# A nanobody against a Chryseobacterium integrase domain

The binder covered a patch of helix and loop where charged side chains surround a tyrosine, a valine and a methionine. The target was a phage integrase SAM-like domain-containing protein from an unclassified Chryseobacterium, possibly just one domain of it. All structures here were modeled, so every binding effect is a prediction, not a measurement.

Target sequence: MKNHFLGIDEKKMTIIEIFKDHNQQMKDLIGKSFSKGTWDRYETSLRHTKEFMKWKYKVSDMDERDINPAFISNYEFWLRTVRKCANNKAKQLIHRII

Starting nanobody (VHH): QVQLVESGGGLVQAGGSLRLSCAASESISSFYAVGWFRQAPGPEREFVATILLNTGSRYYRNSVKGRFTISRDNAKNTVYLQMNNMKPEDTAVYYCAASKTGVLPDANEYNYWGQGTQVTVSS

Predicted starting complex, target first:
Amino acid sequence: MKNHFLGIDEKKMTIIEIFKDHNQQMKDLIGKSFSKGTWDRYETSLRHTKEFMKWKYKVSDMDERDINPAFISNYEFWLRTVRKCANNKAKQLIHRII
Amino acid sequence: QVQLVESGGGLVQAGGSLRLSCAASESISSFYAVGWFRQAPGPEREFVATILLNTGSRYYRNSVKGRFTISRDNAKNTVYLQMNNMKPEDTAVYYCAASKTGVLPDANEYNYWGQGTQVTVSS
């Protein structure tokens, strides 16, 4: 969640940075709040997100401010049609950030 | 009707530099994205660089990162591509493109195109 209350300097985070931070927090809670399997699915989702950005946009990473609903729609389409993957963890995380 | 006009192309030695300009017939702030694509002999136009005009974010094809810089001058309605340390593989026709609905480097999302300017890098 991005907080911009006073118009002051915003931390600029990329999609990969957000995933890595989220996945590290989950890793720290394995065996308490999350299973290793859940963490594995988020790590897989990070890899898929990198693949998608290269496939669709030809870039390695994107600023979170540049993500829009079309990103999510295109990613969901790519997951279903190209990767044929049911894992929605990346979509869920990206959707919360938008 | 939007017009985009490229200039600055030409012949350059490997290791040299060129700056391309893309002048727009209307304010570039009316676009979501302005970018550069290139086409060598072969089937596809290849993304080179894009600037998103609402955030100022700049995106580059990995093979040109560190060598090419995209920039803008709103007062002149112009977007520039500074190309340094050029290589023979950079030889192509370079096209300026713009999108009002803008998704990054997918050529199909760009609705306005210039005529192209030839860039040739001799080895």

Numbering runs sequentially along each chain, without an antibody scheme, and substitutions always refer to the binder. At the start, its CDR2 loop gathered around target Asp66, while CDR3 lay against target Lys56, Tyr57 and Met62.

## The edge at target Lys56

The first variant carried Asp106Thr, replacing a CDR3 aspartate that formed a salt bridge with target Lys56. With this substitution, binding was predicted to be better, and it became the running best. Thr106 packed against target Lys56 and Tyr57. Binder Leu104 gained contact with target Val59, while binder Pro105 left target Tyr57. Closer packing may have been worth more than an exposed charge pair.

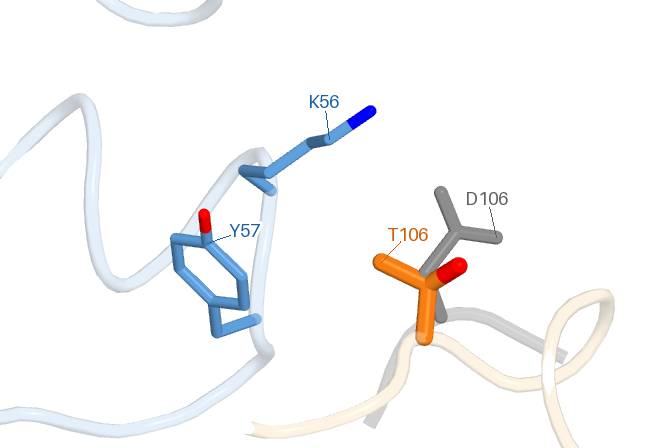
Asp106Thr beside target Lys56 and Tyr57, with the old side chain in gray, the new one in orange and target residues in blue. Each close-up shows one of several predicted models, with close polar atoms joined by dashes; some don't hold up in repeat predictions, and the text doesn't count them.

## The face around target Asp66 and its CDR3 neighbors

Leu52Tyr, Tyr59Arg and Val103Tyr were tried together. Binder Leu52 had rested on target Asp66, and binder Val103 on target Asn68. Binder Tyr59 had covered target Val59, Met62 and Asp66, hydrogen bonding to Asp66 and the Asp63 backbone. When these were introduced, the predicted complex was far weaker. No reliable binding arrangement emerged. Losing a ring that both packed and hydrogen bonded was a plausible cause, as was crowding by the new tyrosines.

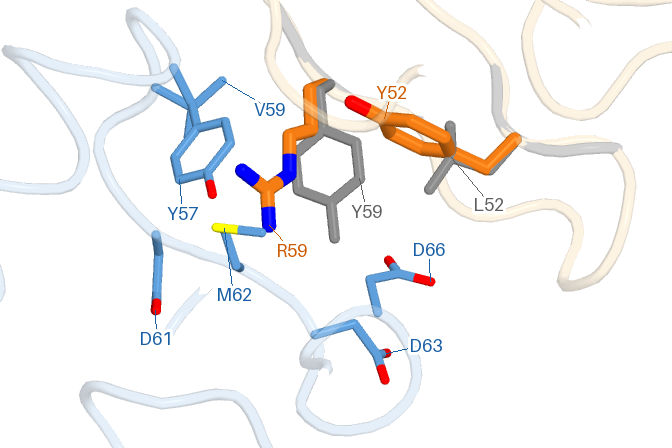
Tyr59Arg and Leu52Tyr, overlaid on the earlier pose, near target Val59, Met62, Asp63 and Asp66.

Thr55Ser removed a methyl group from a CDR2 residue that packed on target Arg65, bonded to it through the binder backbone and hydrogen bonded to target Asp66. The modeling suggested that this greatly loosened binding versus the running best. The binder had no dependable placement, and the contacts did not explain so large an effect, since serine keeps the hydroxyl.

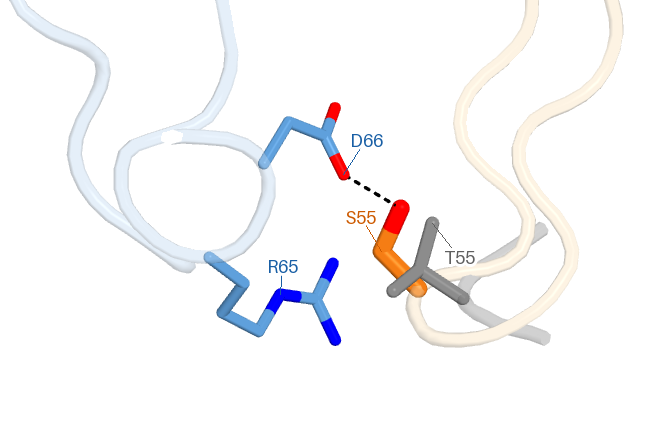
Thr55Ser beside target Arg65 and Asp66.

Another variant combined Thr55Pro, Tyr59Asp and Val103Asn, changing the binder's contacts with target Arg65, the Val59 to Asp66 stretch and Asn68, respectively. For this set, predicted binding was much lower. Its position on the target was uncertain. Proline offers neither a hydroxyl nor a backbone NH, and the new aspartate may have been repelled by target Asp63 and Asp66.

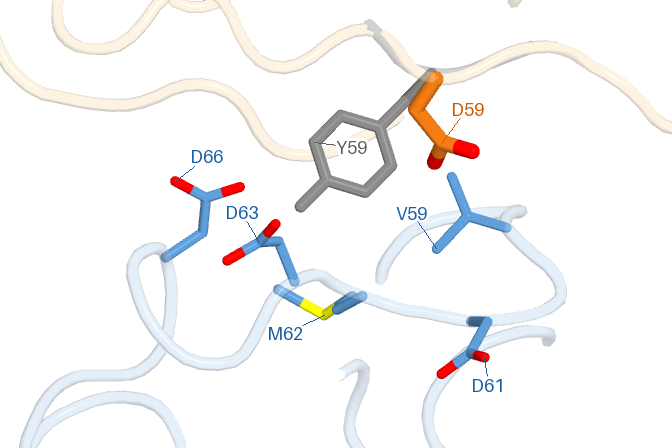
Tyr59Asp, overlaid on the earlier pose, near target Val59, Asp61, Met62, Asp63 and Asp66.

Thr55Ser returned with Lys100Arg and Gly102Asn. Binder Thr55 had bridged target Arg65 and Asp66; in CDR3, Lys100 had no persistent contact and Gly102 only grazed target Asn68. With these made, binding was expected to be comparable, and the running best stayed. Ser55 kept the hydrogen bond to target Asp66 but lost Arg65, and neither new CDR3 residue held onto the target. The effect of serine apparently depended on its company, for reasons the contacts did not reveal.

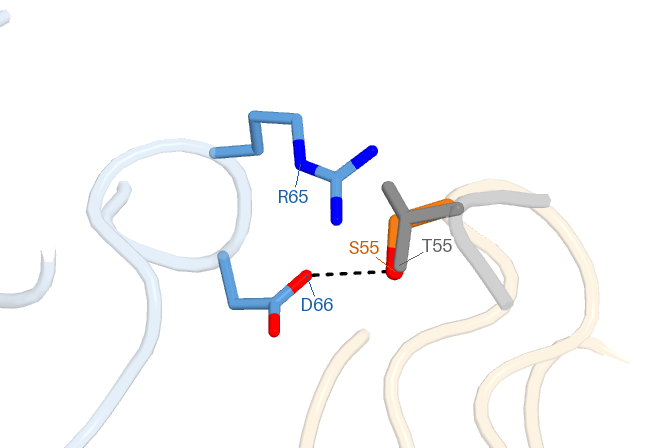
Thr55Ser with target Arg65 and Asp66.

Glu109Asp shortened a CDR3 side chain that had no lasting contact with the target. When it was introduced, the modeled complex was weaker. The variant could not be placed with confidence. No lost contact accounted for this, though an indirect effect on loop shape was possible.

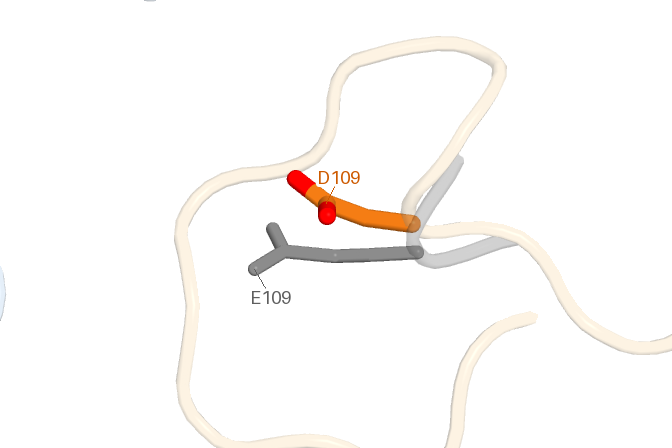
Glu109Asp, with no target residue close enough to be drawn.

Leu52Val, Ser57Asn, Tyr59Val and Leu104Val came as a group. Binder Leu52, Ser57 and Tyr59 had all met target Asp66, while binder Leu104 lay across target Tyr57, Val59 and Met62. The modeling indicated much looser binding than for the running best. No convincing complex formed. Shrinking both Tyr59 and Leu104 probably left the target's nonpolar patch poorly covered, although no substitution could be blamed individually.

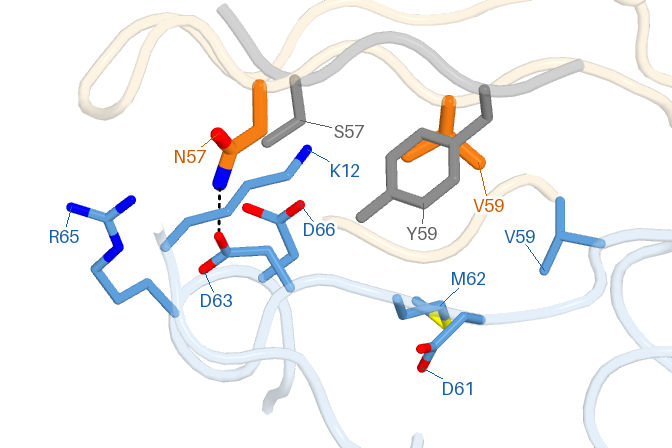
Tyr59Val and Ser57Asn near target Val59, Met62, Asp63, Arg65 and Asp66.

## The stretch along target Tyr57 and its CDR2 neighbors

Leu52Val was next paired with Val103Gly and Pro105Gly. Binder Leu52 had touched target Asp66 and binder Val103 target Asn68, while Pro105 had no regular partner. For this combination, predicted binding was higher, and all three were carried into the new running best.

Val52 still packed on target Asp66, and Gly103 made no lasting contact. Gly105 formed a backbone-to-backbone hydrogen bond with target Tyr57. Binder Thr106 now bonded to the backbone of target Lys56, and binder Glu109 formed a salt bridge with its side chain. Replacing proline frees a backbone NH, and the glycines may have let CDR3 settle closer, but their separate contributions were untested.

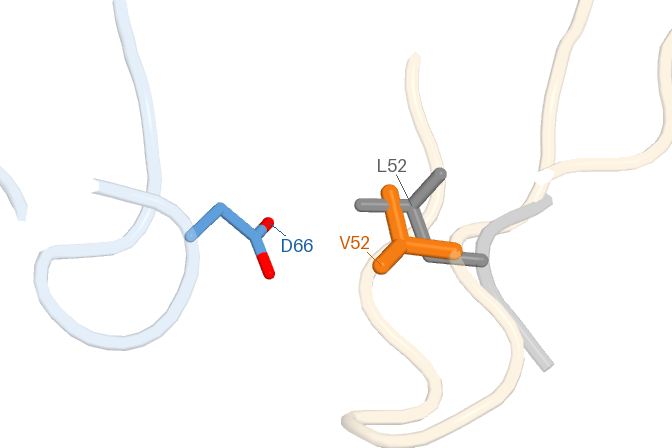
Leu52Val beside target Asp66.

Tyr59Lys, Leu104Phe and Thr106Ser altered both binder residues covering target Val59 and Met62, plus the threonine bonded to the target Lys56 backbone. With these in place, binding was predicted to be far poorer. The model gave no trustworthy pose. Lysine might have complemented the nearby acids, but probably could not replace the broad packing surface of tyrosine.

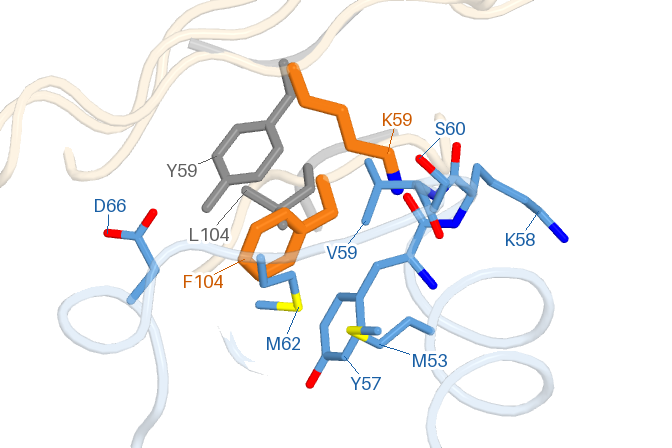
Tyr59Lys and Leu104Phe, overlaid on the earlier pose, near target Tyr57, Val59, Met62 and Asp66.

Gly103Arg added a long, charged side chain at a CDR3 position without a stable target contact. When it was introduced alone, the computed complex was far weaker. The binder found no well-defined placement. Arginine may have disturbed the loop or been repelled by target Lys56, but the contacts did not settle this.

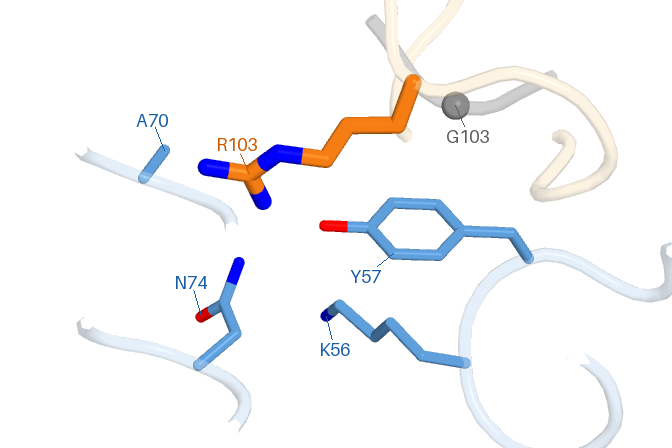
Gly103Arg near target Lys56, Tyr57, Ala70 and Asn74.

Tyr32Asn in CDR1 accompanied Gly103Phe, Leu104Ile and Gly105Leu. Binder Tyr32 had only brushed target Asp66, and Gly103 had been free. Binder Leu104 had covered the nonpolar patch, and Gly105 had bonded to the target Tyr57 backbone. The modeled complex suggested looser binding than for the running best.

The interface rearranged. Phe103 packed on target Tyr57, Met62 and Asn68, Ile104 moved to target Asp66, and Leu105 took over target Tyr57, Val59 and Met62. Asn32 had no firm contact. Binder framework residues Phe47, Arg61 and Asn62 reached target Val59 or Lys58, but binder Thr106 and Glu109 both released target Lys56. The added packing apparently did not repay the lost polar bonds.

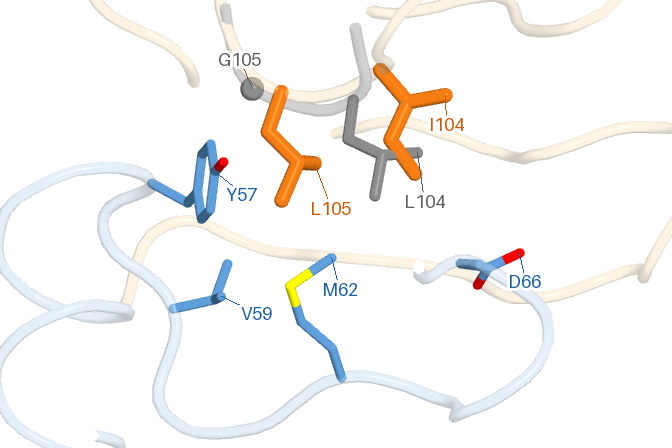
Gly105Leu and Leu104Ile near target Tyr57, Val59, Met62 and Asp66, with the old binder overlaid on the new pose.

Tyr32Phe, Thr55Phe, Tyr59Glu and Gly105Glu were combined. Binder Tyr32, Thr55 and Tyr59 had contacted target Asp66, the first only faintly, and binder Gly105 had held the target Tyr57 backbone. For these substitutions, expected binding was much lower. No credible arrangement was found. Removing hydroxyls around target Asp66 while adding negative charge near an acidic loop was a likely reason.

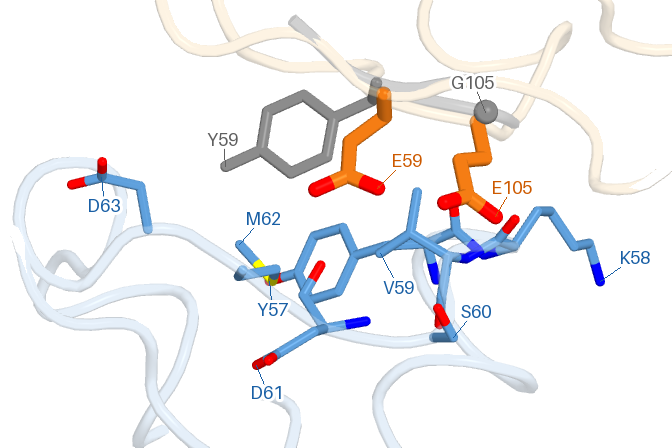
Tyr59Glu and Gly105Glu, overlaid on the earlier pose, near target Tyr57, Val59, Asp61, Met62 and Asp63.

Ser57Thr was tried with Gly103Phe, Leu104Phe and Gly105Ser. Binder Ser57 had hydrogen bonded to target Arg65 and Asp66. In CDR3, Gly103 had no partner, Leu104 covered the nonpolar patch and Gly105 bonded to target Tyr57. With this set, binding was predicted to be far poorer. The pose was unresolved, perhaps because adjacent phenylalanines crowded a loop lying close to the target.

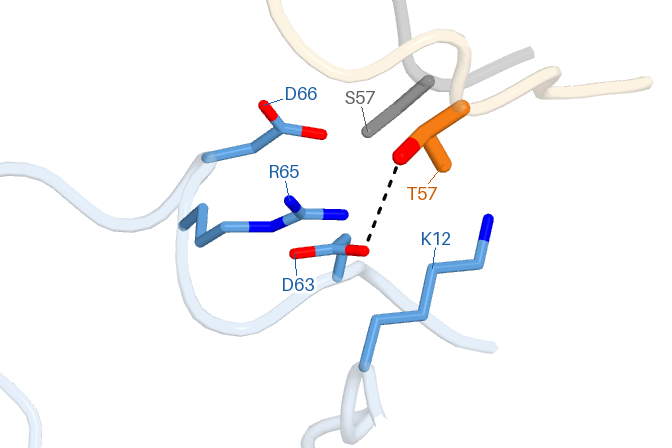
Ser57Thr near target Lys12, Asp63, Arg65 and Asp66.

## The flanks at target Arg65 and Lys56

Thr55Ser, Gly105Thr and Glu109Asp changed the binder residues that held target Arg65 and Asp66, the Tyr57 backbone, and Lys56, respectively. When they were introduced, the predicted complex was far weaker. Ser55 kept its packing on target Arg65 and its bond to Asp66, and binder Ser57 gained a bond to target Asp63. Thr105 packed on target Tyr57 and bonded to its backbone. However, Asp109 made no salt bridge, and binder Leu104 lost target Val59. A branched residue at position 105 may have displaced the loop.

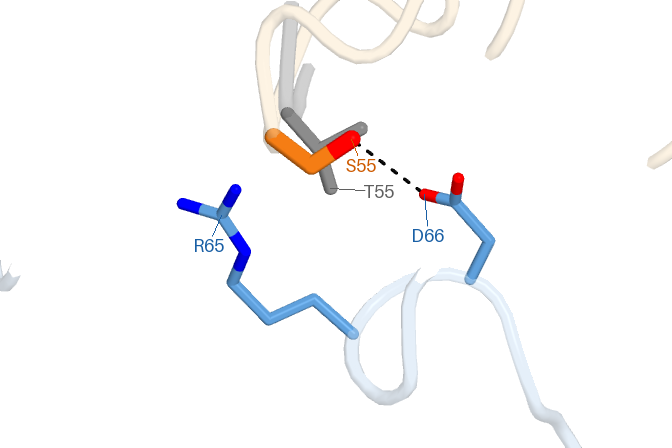
Thr55Ser next to target Arg65 and Asp66.

Val52Tyr, Ser57Pro, Leu104Tyr and Glu109Tyr followed. Binder Val52 had packed on target Asp66, and binder Ser57 had bonded to target Arg65 and Asp66. Binder Leu104 had covered the nonpolar patch, and Glu109 had paired with target Lys56. The modeling suggested greatly loosened binding versus the running best. No pose could be trusted. Added bulk, the missing serine hydroxyl and the lost charge could each have contributed.

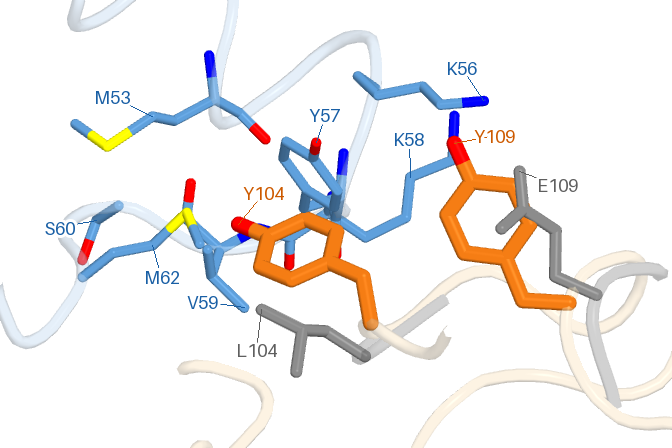
Leu104Tyr and Glu109Tyr, overlaid on the earlier pose, near target Lys56, Tyr57, Val59 and Met62.

Val52Thr, Thr55Ser, Ser99Asp and Glu109Asp were made together. Binder Val52 and Thr55 had met target Asp66, with Thr55 also holding Arg65. In CDR3, Ser99 had no regular contact and Glu109 paired with target Lys56. For this variant, predicted binding was higher, and it became the running best.

Thr52 kept the packing on target Asp66 and added a hydrogen bond. Ser55 still packed on target Arg65 and bonded to Asp66. Asp109 held the salt bridge, while Asp99 had no steady partner. Binder Tyr32 gained a bond to the target Asp66 backbone, and binder Ser57 one to target Asp63. A hydroxyl in a valine-sized side chain plausibly suited the aspartate, though no variant isolated it.

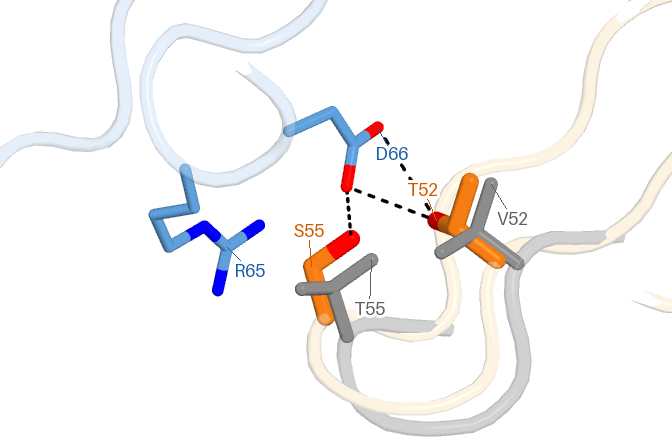
Thr55Ser and Val52Thr beside target Arg65 and Asp66.

## The whole interface

That variant was the best overall, carrying Leu52Thr, Thr55Ser, Ser99Asp, Val103Gly, Pro105Gly, Asp106Thr and Glu109Asp relative to the start. It was predicted to bind far better than the starting design, with moderate confidence in the modeled interface.

Final nanobody: QVQLVESGGGLVQAGGSLRLSCAASESISSFYAVGWFRQAPGPEREFVATITLNSGSRYYRNSVKGRFTISRDNAKNTVYLQMNNMKPEDTAVYYCAADKTGGLGTANDYNYWGQGTQVTVSS

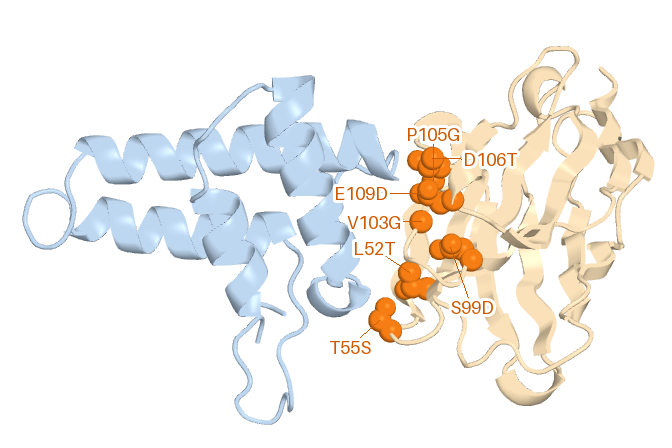
The final complex, with the target in pale blue, the binder in pale orange and side chains that differ from the start as orange spheres.

The predictions favored surrounding target Asp66 and Asp63 with hydroxyls, supplied by binder Tyr32, Thr52, Ser55, Ser57 and Tyr59. They also favored covering target Tyr57, Val59 and Met62 with binder Leu104 and Tyr59. Every variant replacing either of these fared worse, although always alongside other substitutions.

Along target Tyr57 and Lys56, the models preferred glycines at binder positions 103 and 105, threonine at 106 and an acid at 109, which together allowed backbone hydrogen bonds and a salt bridge. Ser55 and Asp109 depended on context, since each lowered predicted binding when tried alone. The predictions argued against arginine at binder position 103 and, less directly, against charge at 59, proline at 55 or 57, and aromatic bulk at 52, 103 or 104.